A nanobody against a transcriptional regulator

The surface this nanobody covers on its target, a transcriptional regulator or one domain of it, takes in the start of a helix, the loop leading into it, neighbouring strands and loops, and the N-terminal tail. It mixes hydrophobic side chains with polar ones, including several lysines.

Target sequence: MNPKIPTLTKAEEQVMQYLWTVKKGFLKDILEQFSTPKPHTNTVSTILKILIEKGYVNYTLQGRQHEYFPLISQKQYSGKSLSGLVENYFSGSYKNAVSFLVEKNELTVEDLELLLHELKNKR

Starting nanobody: QVQLQESGGGLVEAGGSLRLSCLGSGLTFSTWSFGWFRQAPGKEREFVASILDGDGITNYADSVKGRFTISRDNAKNTVYLQMSSLKPEDTAVYYCAGIHIFFGRVWGQGTQVTVSS

Computed backbone of the complex, before any changes:
């Protein structure tokens, strides 16, 4: 019954990536993450307002400035994105998705053996 | 059904301490971010503290920094708010919230904290 967390546009995702990098910050700190030429201040502030509305970001007041921080970790976001790919293109089968990567030489059998060994030792 | 249940509220004298708990059920607790919010009579619900999933990064409202500590115990499916140096201004109903990208935001029913002068 809870409303789903909305998806992000590419521009919104970029701002989230910067916020995850700095962990928390003022508008200035986020702007500093952009390469030159930097976007207009109003562009980034508008995106932050959208991210707050979408439930990805909140802020605290530090004097008269907003210090922004994420409410959803990069790990959560990456997991949803990957799960969506698997659902849409691999019929919900993680086995098929991994097999595809091996067939495309994006993962090797050696990579999988190493990963399995690491997972068994993690207990 | 994801559910959150707060406990630990009550009446306390100014300068005192309380520990609030938020027990989660029906969820894989470690994958959720959590927060505490509060609402005093006639006021809007306001942010108090948050704790992310994963590395557990915390954030605090300016009004509670240094006095309140949010923490989580994933093994017990519980989020805590340790409140110290309480002030009459901290009087409110305190709500636990959980946020998950798949399951959205879930609220508890709230627990009353009253700080007498």
């Amino acid at each position: 019954m809870n409303p789903k967390i909305p998806t992000l546009t590419k521009a919104e995702e970029q701002v989230m990536q910067y916020l995850w990098t700095v962990k928390k910050g003022f508008l200035k700190d986020i702007l500093e993450q952009f390469s030159t030429p930097k976007p207009h201040t109003n562009t980034v502030s508008t995106i932050l307002k959208i991210l707050i509305e979408k439930g990805y970001v909140n802020y605290t007041l530090q004097g008269r400035q907003h210090e922004y921080f994420p409410l959803i970790s990069q790990k959560q976001y990456s997991g949803k994105s990957l799960s969506g790919l698997v659902e849409n293109y691999f019929s919900g089968s993680y086995k098929n998705a991994v097999s595809f990567l091996v067939e495309k030489n994006e993962l090797t059998v050696e990579d999988l053996e190493l990963l399995l060994h690491e997972l068994k030792n993690k207990r | 059904q994801v559910q959150l249940q707060e406990s630990g509220g009550g009446l306390v004298e100014a300068g005192g301490s309380l520990r609030l708990s938020c027990l989660g059920s029906g969820l894989t607790f470690s994958t959720w971010s959590f927060g505490w919010f509060r609402q005093a009579p006639g006021k809007e619900r306001e942010f108090v503290a948050s704790i992310l999933d994963g590395d557990g990064i915390t954030n605090y409202a300016d009004s509670v920094k240094g006095r309140f500590t949010i923490s989580r115990d994933n093994a017990k499916n519980t989020v805590y708010l340790q409140m110290s140096s309480l002030k009459p201004e901290d009087t409110a109903v305190y709500y636990c919230a959980g946020i998950h990208i798949f399951f959205g935001r879930v609220w508890g029913q709230g627990t009353q904290v009253t700080v007498s002068s």

Nothing here is measured in a laboratory: structures and outcomes alike are computed. Residues are numbered sequentially along each chain, without an antibody numbering scheme. Each mutant is built on the best design so far, called the parent, and compared with it.

1. Relative to the parent, Ile101Phe is predicted to make the nanobody a poorer binder. Ile101, in CDR3, nestles among the target's Ile5, Tyr56, Ile72, Gln76, Tyr77 and Lys80, and its backbone hydrogen-bonds to Gln76. The mutant cannot be placed reliably on the target, so its contacts are unknown. A rigid ring may fit badly in so enclosed a site.

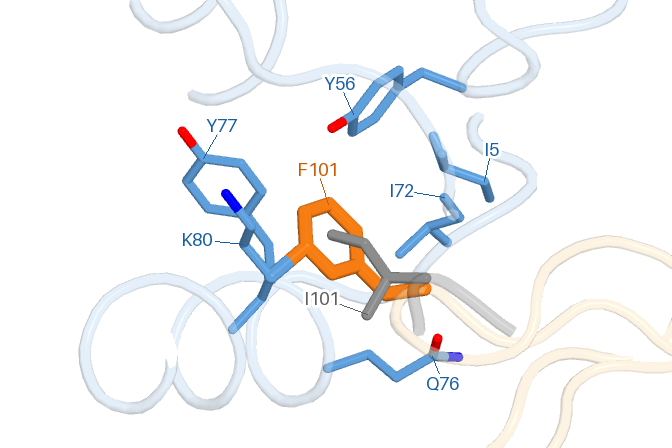
Ile101Phe among target Ile5, Tyr56, Ile72, Gln76, Tyr77 and Lys80, with the old side chain gray, the new one orange and target residues blue. Only one of the repeated predictions is pictured each time, with dashes for its possible hydrogen bonds; the description keeps to bonds found in a majority of the models.

2. The computed verdict on Asp53His is that it is detrimental. Asp53, in CDR2, hydrogen-bonds to the target's Ser73 and Gln76, where the loop enters the helix. Again the mutant has no trustworthy binding geometry. Histidine is larger and lacks the negative charge, so it probably cannot reproduce these bonds.

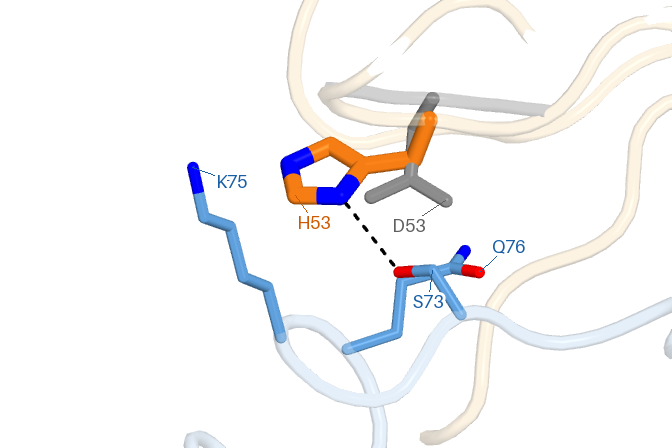
Asp53His with target Ser73, Lys75 and Gln76.

3. The Phe102Leu mutant gains predicted affinity and becomes the parent. In CDR3, Phe102 lies against the target's Lys80 and Ser83, whereas leucine touches only Lys80. The ring is evidently dispensable, though the contacts do not explain why losing it helps.

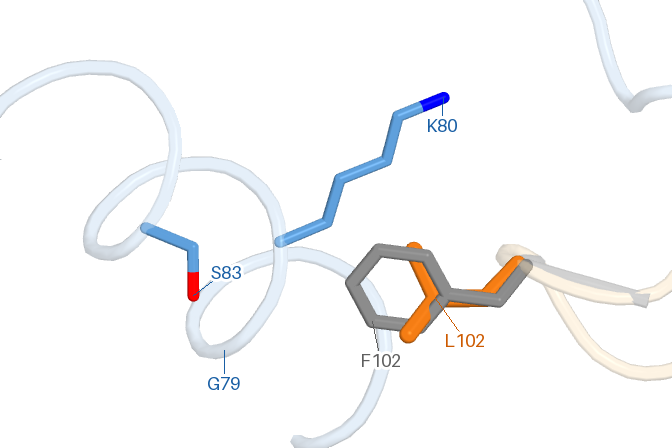
Phe102Leu with target Gly79, Lys80 and Ser83.

4. The thing to know about Leu52Thr/Asp53Lys is that it greatly weakens the modelled interaction. In the parent, CDR2's Leu52 covers the target's Pro70, Leu71 and Ile72, while Asp53 bonds to Ser73 and Gln76. No dependable complex emerges for the mutant. Threonine offers less hydrophobic surface and lysine reverses a charge, so either swap could be responsible.

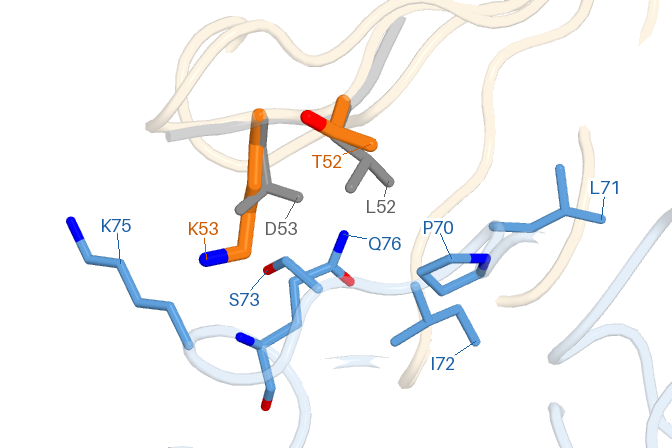
Leu52Thr/Asp53Lys laid onto the parent's pose, with target Pro70, Leu71, Ile72, Ser73, Lys75 and Gln76.

5. For Thr31Ser, expected affinity stays about level, and the parent is retained. This CDR1 residue hydrogen-bonds to the target's Gln76 through its backbone both before and after the swap, which is presumably why removing a side-chain methyl matters little.

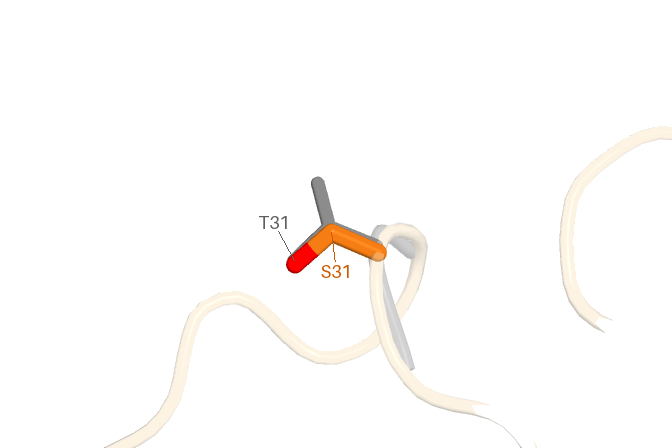
Thr31Ser, with no target residue close enough to be drawn.

6. Judged against the parent, Gly54Glu/Arg105Phe confers improved predicted binding, and both swaps are carried forward. In CDR2, Gly54 has no lasting contact, but glutamate hydrogen-bonds to the backbone of the target's Lys75. In CDR3, Arg105 only grazes target Asn2, Pro3 and Leu71, whereas phenylalanine settles against Ile5 and Gly55, a nonpolar spot suited to a ring. The gain comes even though the binder's Leu52 and Ile99 lose touch with target Ile72, and it cannot be credited to either swap alone.

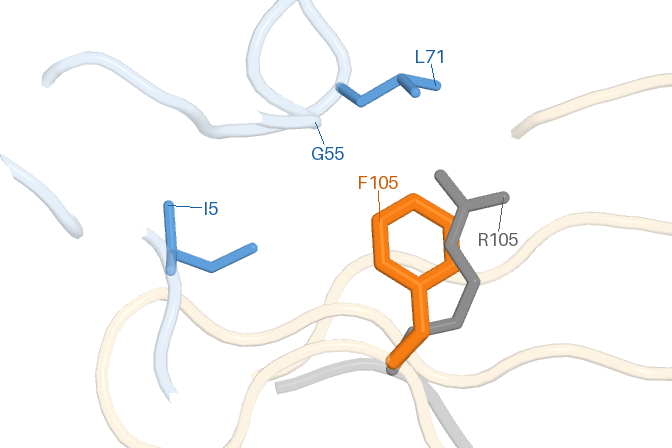
Arg105Phe with target Ile5, Gly55 and Leu71.

7. Ile99Trp yields a binder predicted to be roughly equivalent to the parent, and is not adopted. Both side chains, in CDR3, rest on the target's Leu71, and tryptophan adds a hydrogen bond to its backbone. Meanwhile the binder's Ser33 loses its bonds to that backbone and to Gln76, and smaller contacts shift elsewhere. Gains and losses seem to cancel.

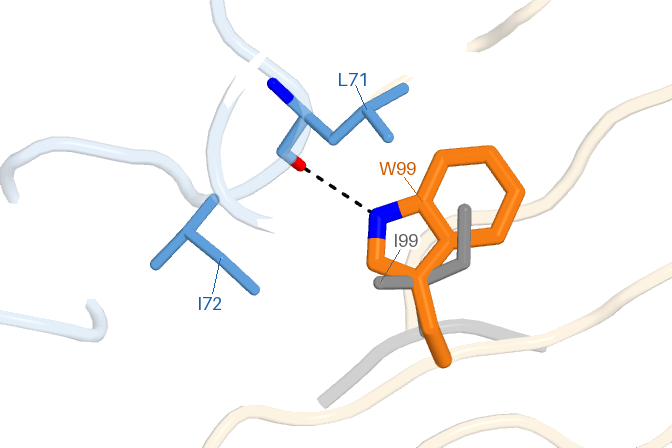
Ile99Trp with target Leu71 and Ile72.

8. Asp55Gln comes out of the modelling as strongly detrimental. Asp55, in CDR2, merely brushes the target's Lys23, and glutamine makes no stable contact. Elsewhere, the binder's Ser33 and Asp53 both lose their hydrogen bonds to target Gln76, although Glu54 gains a salt bridge with target Lys75. Asp55 may help shape its loop, or supply useful negative charge near the target's lysines.

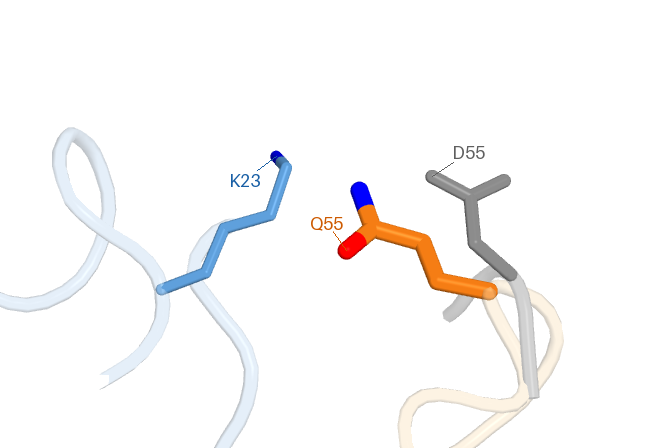
Asp55Gln with target Lys23.

9. The Ser33Gly/Phe105Gly mutant loses predicted affinity. In CDR1, glycine gives up Ser33's hydrogen bonds to the target's Leu71 backbone and Gln76. In CDR3, it trades the ring's packing on target Ile5 and Gly55 for backbone bonds to Asn2. The binder's Ile99 picks up target Ile5 and Ile72, apparently without making up the loss. This mutant cannot tell us which swap costs more.

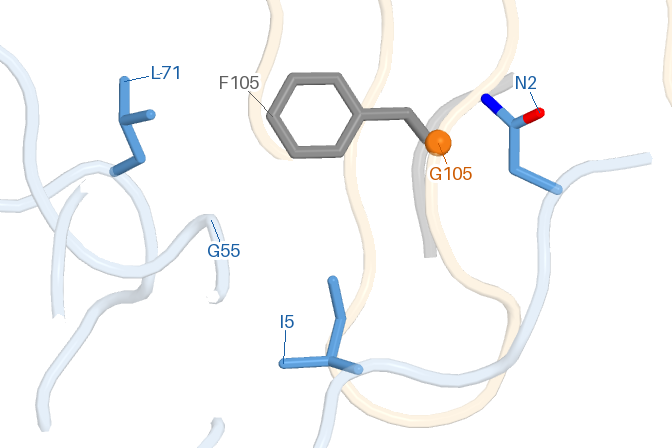
Phe105Gly with target Asn2, Ile5, Gly55 and Leu71.

10. Ile57Arg/Asn59Gly is expected to weaken the interaction. In CDR2, arginine keeps Ile57's contact with the target's Lys23 and adds a bond to its backbone, but brings positive charge beside a lysine. Glycine forfeits Asn59's hydrogen bond to target Lys24 and most of its contact with Phe69. The binder's framework also shifts, with Phe47 moving from target Thr60 to Asn58. Charge repulsion and the missing asparagine are both plausible causes.

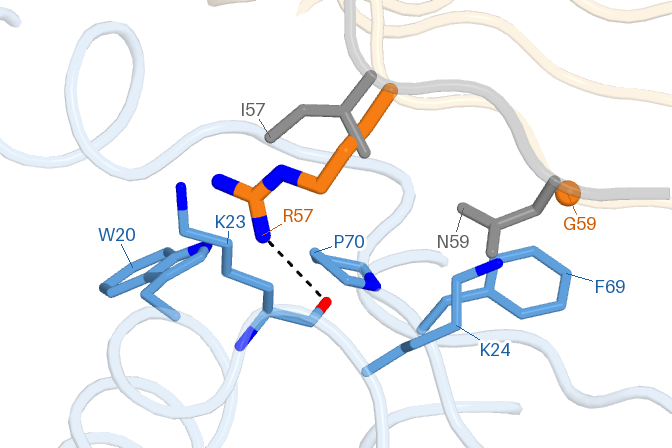
Ile57Arg/Asn59Gly with target Trp20, Lys23, Lys24, Phe69 and Pro70.

11. With Asp55Tyr, computed affinity falls. The aspartate's faint contact with target Lys23 disappears, and tyrosine finds no regular partner. Direct contacts explain little here, but two different neutral replacements have now done worse, consistent with a role for aspartate's charge or its effect on loop shape.

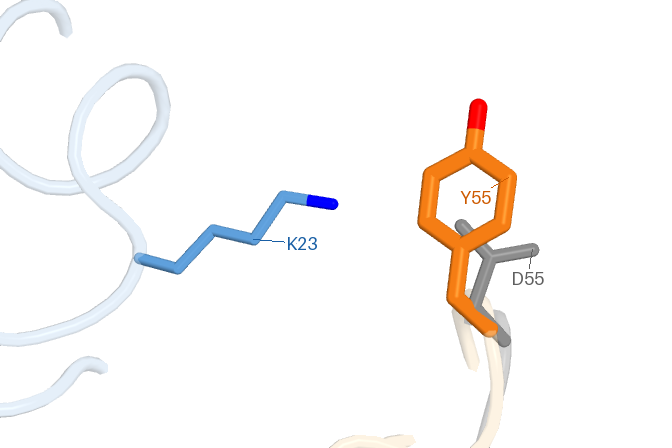
Asp55Tyr with target Lys23.

12. Against the parent, Ile101Met confers diminished binding in the model. Methionine touches the same pocket residues as isoleucine, but the backbone now bonds to target Ile5 in place of Gln76, and the binder's Asp53 also loses its bond to Gln76. Taken with the phenylalanine mutant, this suggests that the pocket prefers isoleucine's compact, branched shape, and that hydrophobicity alone is not enough.

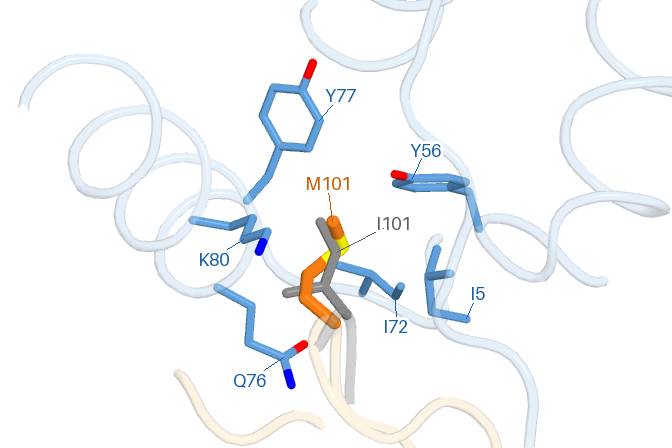
Ile101Met among target Ile5, Tyr56, Ile72, Gln76, Tyr77 and Lys80.

13. Leu102Glu makes the nanobody a better predicted binder, and this mutant becomes the parent. Glutamate lies against the target's Lys80 just as leucine does. Opposite charges may help, although no salt bridge appears. The progression from phenylalanine through leucine to glutamate suggests that this position has little use for a large hydrophobic group.

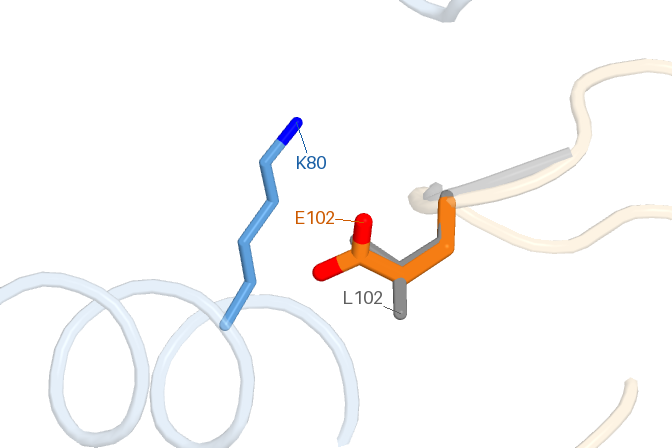
Leu102Glu with target Lys80.

14. The prediction for Thr31Ser/Ile99Trp is that it is inconsequential, so the parent stands. Ser31 makes a backbone bond to target Gln76, which Thr31 hardly reaches in this parent. Trp99 bonds to the target's Leu71 backbone but lacks Ile99's backbone bond to Gln76, and the binder's Ser33 again loses both its bonds. As before, this looks like an even exchange.

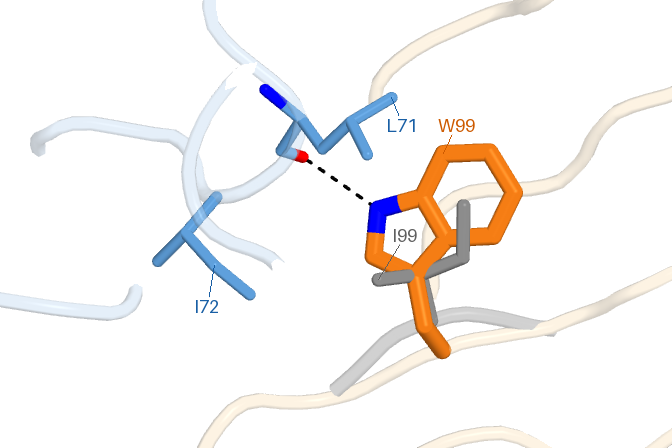
Ile99Trp with target Leu71 and Ile72.

15. The Ser33Gly/Ile99Trp mutant roughly keeps its predicted affinity and is not carried forward. Glycine removes Ser33's bonds to target Leu71 and Gln76, while tryptophan supplies its own to the Leu71 backbone. Since tryptophan already displaces those serine bonds, there may be little left to lose.

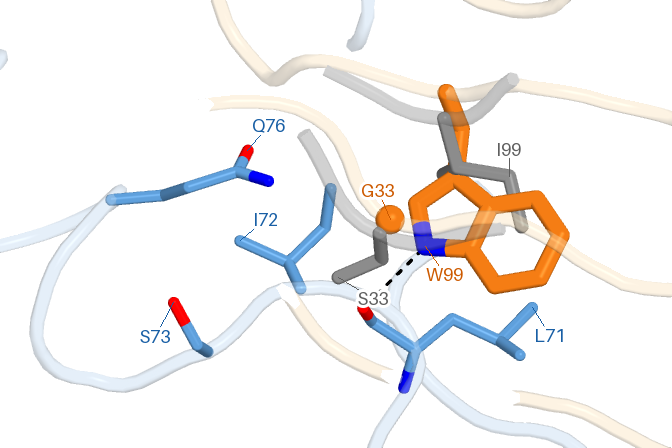
Ser33Gly/Ile99Trp with target Leu71, Ile72, Ser73 and Gln76.

16. Thr31Ser/Ser33Gly leaves the modelled interaction much as it is, and the parent stays. Ser33's bonds disappear, while Ser31 bonds through its backbone to target Gln76 and the binder's Glu54 gains contact with target Lys75. Ser33 thus seems dispensable even without tryptophan. That hints that Phe105Gly caused the loss in mutant 9, though the parents differ and that swap is never tested alone.

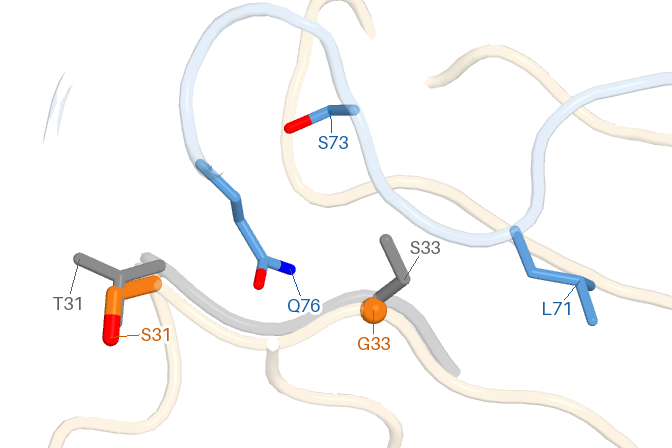
Thr31Ser/Ser33Gly with target Leu71, Ser73 and Gln76.

The best design overall is mutant 13, which differs from the start by Gly54Glu/Phe102Glu/Arg105Phe. It is predicted to bind far better than the starting nanobody, with a confidently modelled interface.

Final nanobody: QVQLQESGGGLVEAGGSLRLSCLGSGLTFSTWSFGWFRQAPGKEREFVASILDEDGITNYADSVKGRFTISRDNAKNTVYLQMSSLKPEDTAVYYCAGIHIEFGFVWGQGTQVTVSS

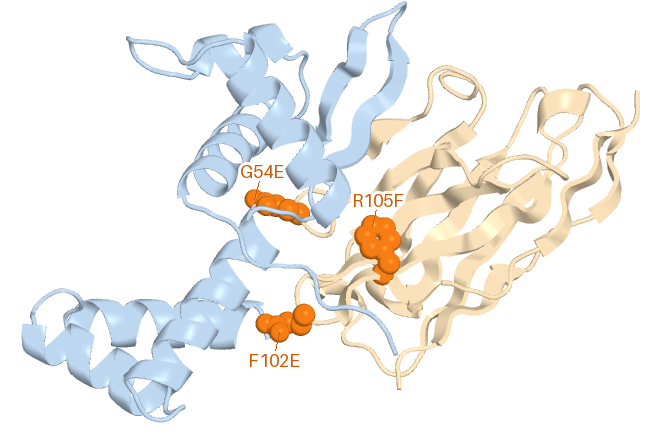
The whole final complex, target pale blue and binder pale orange, with side chains that differ from the start shown as orange spheres.

For this target, the predictions favor a binder anchored by Ile101 in the hydrophobic pocket beside the helix and by Asp53 bonding to target Ser73 and Gln76. They favor keeping Asp55, despite its scant contact, and placing glutamate at 102, beside target Lys80. Glu54 and Phe105 are favored as a pair, one polar against target Lys75 and the other aromatic against Ile5 and Gly55. Leu52, Ile57 and Asn59 cover the adjoining target loops and strand and are best retained, though the evidence comes only from double mutants. Binder positions 31, 33 and 99 tolerate some change without predicted gain.

The predictions argue against a bulkier or more flexible side chain at 101 and against giving up the aspartates at 53 and 55. More broadly, every mutant that makes CDR2 less negative is predicted to bind worse, as might be expected against a surface bordered by lysines.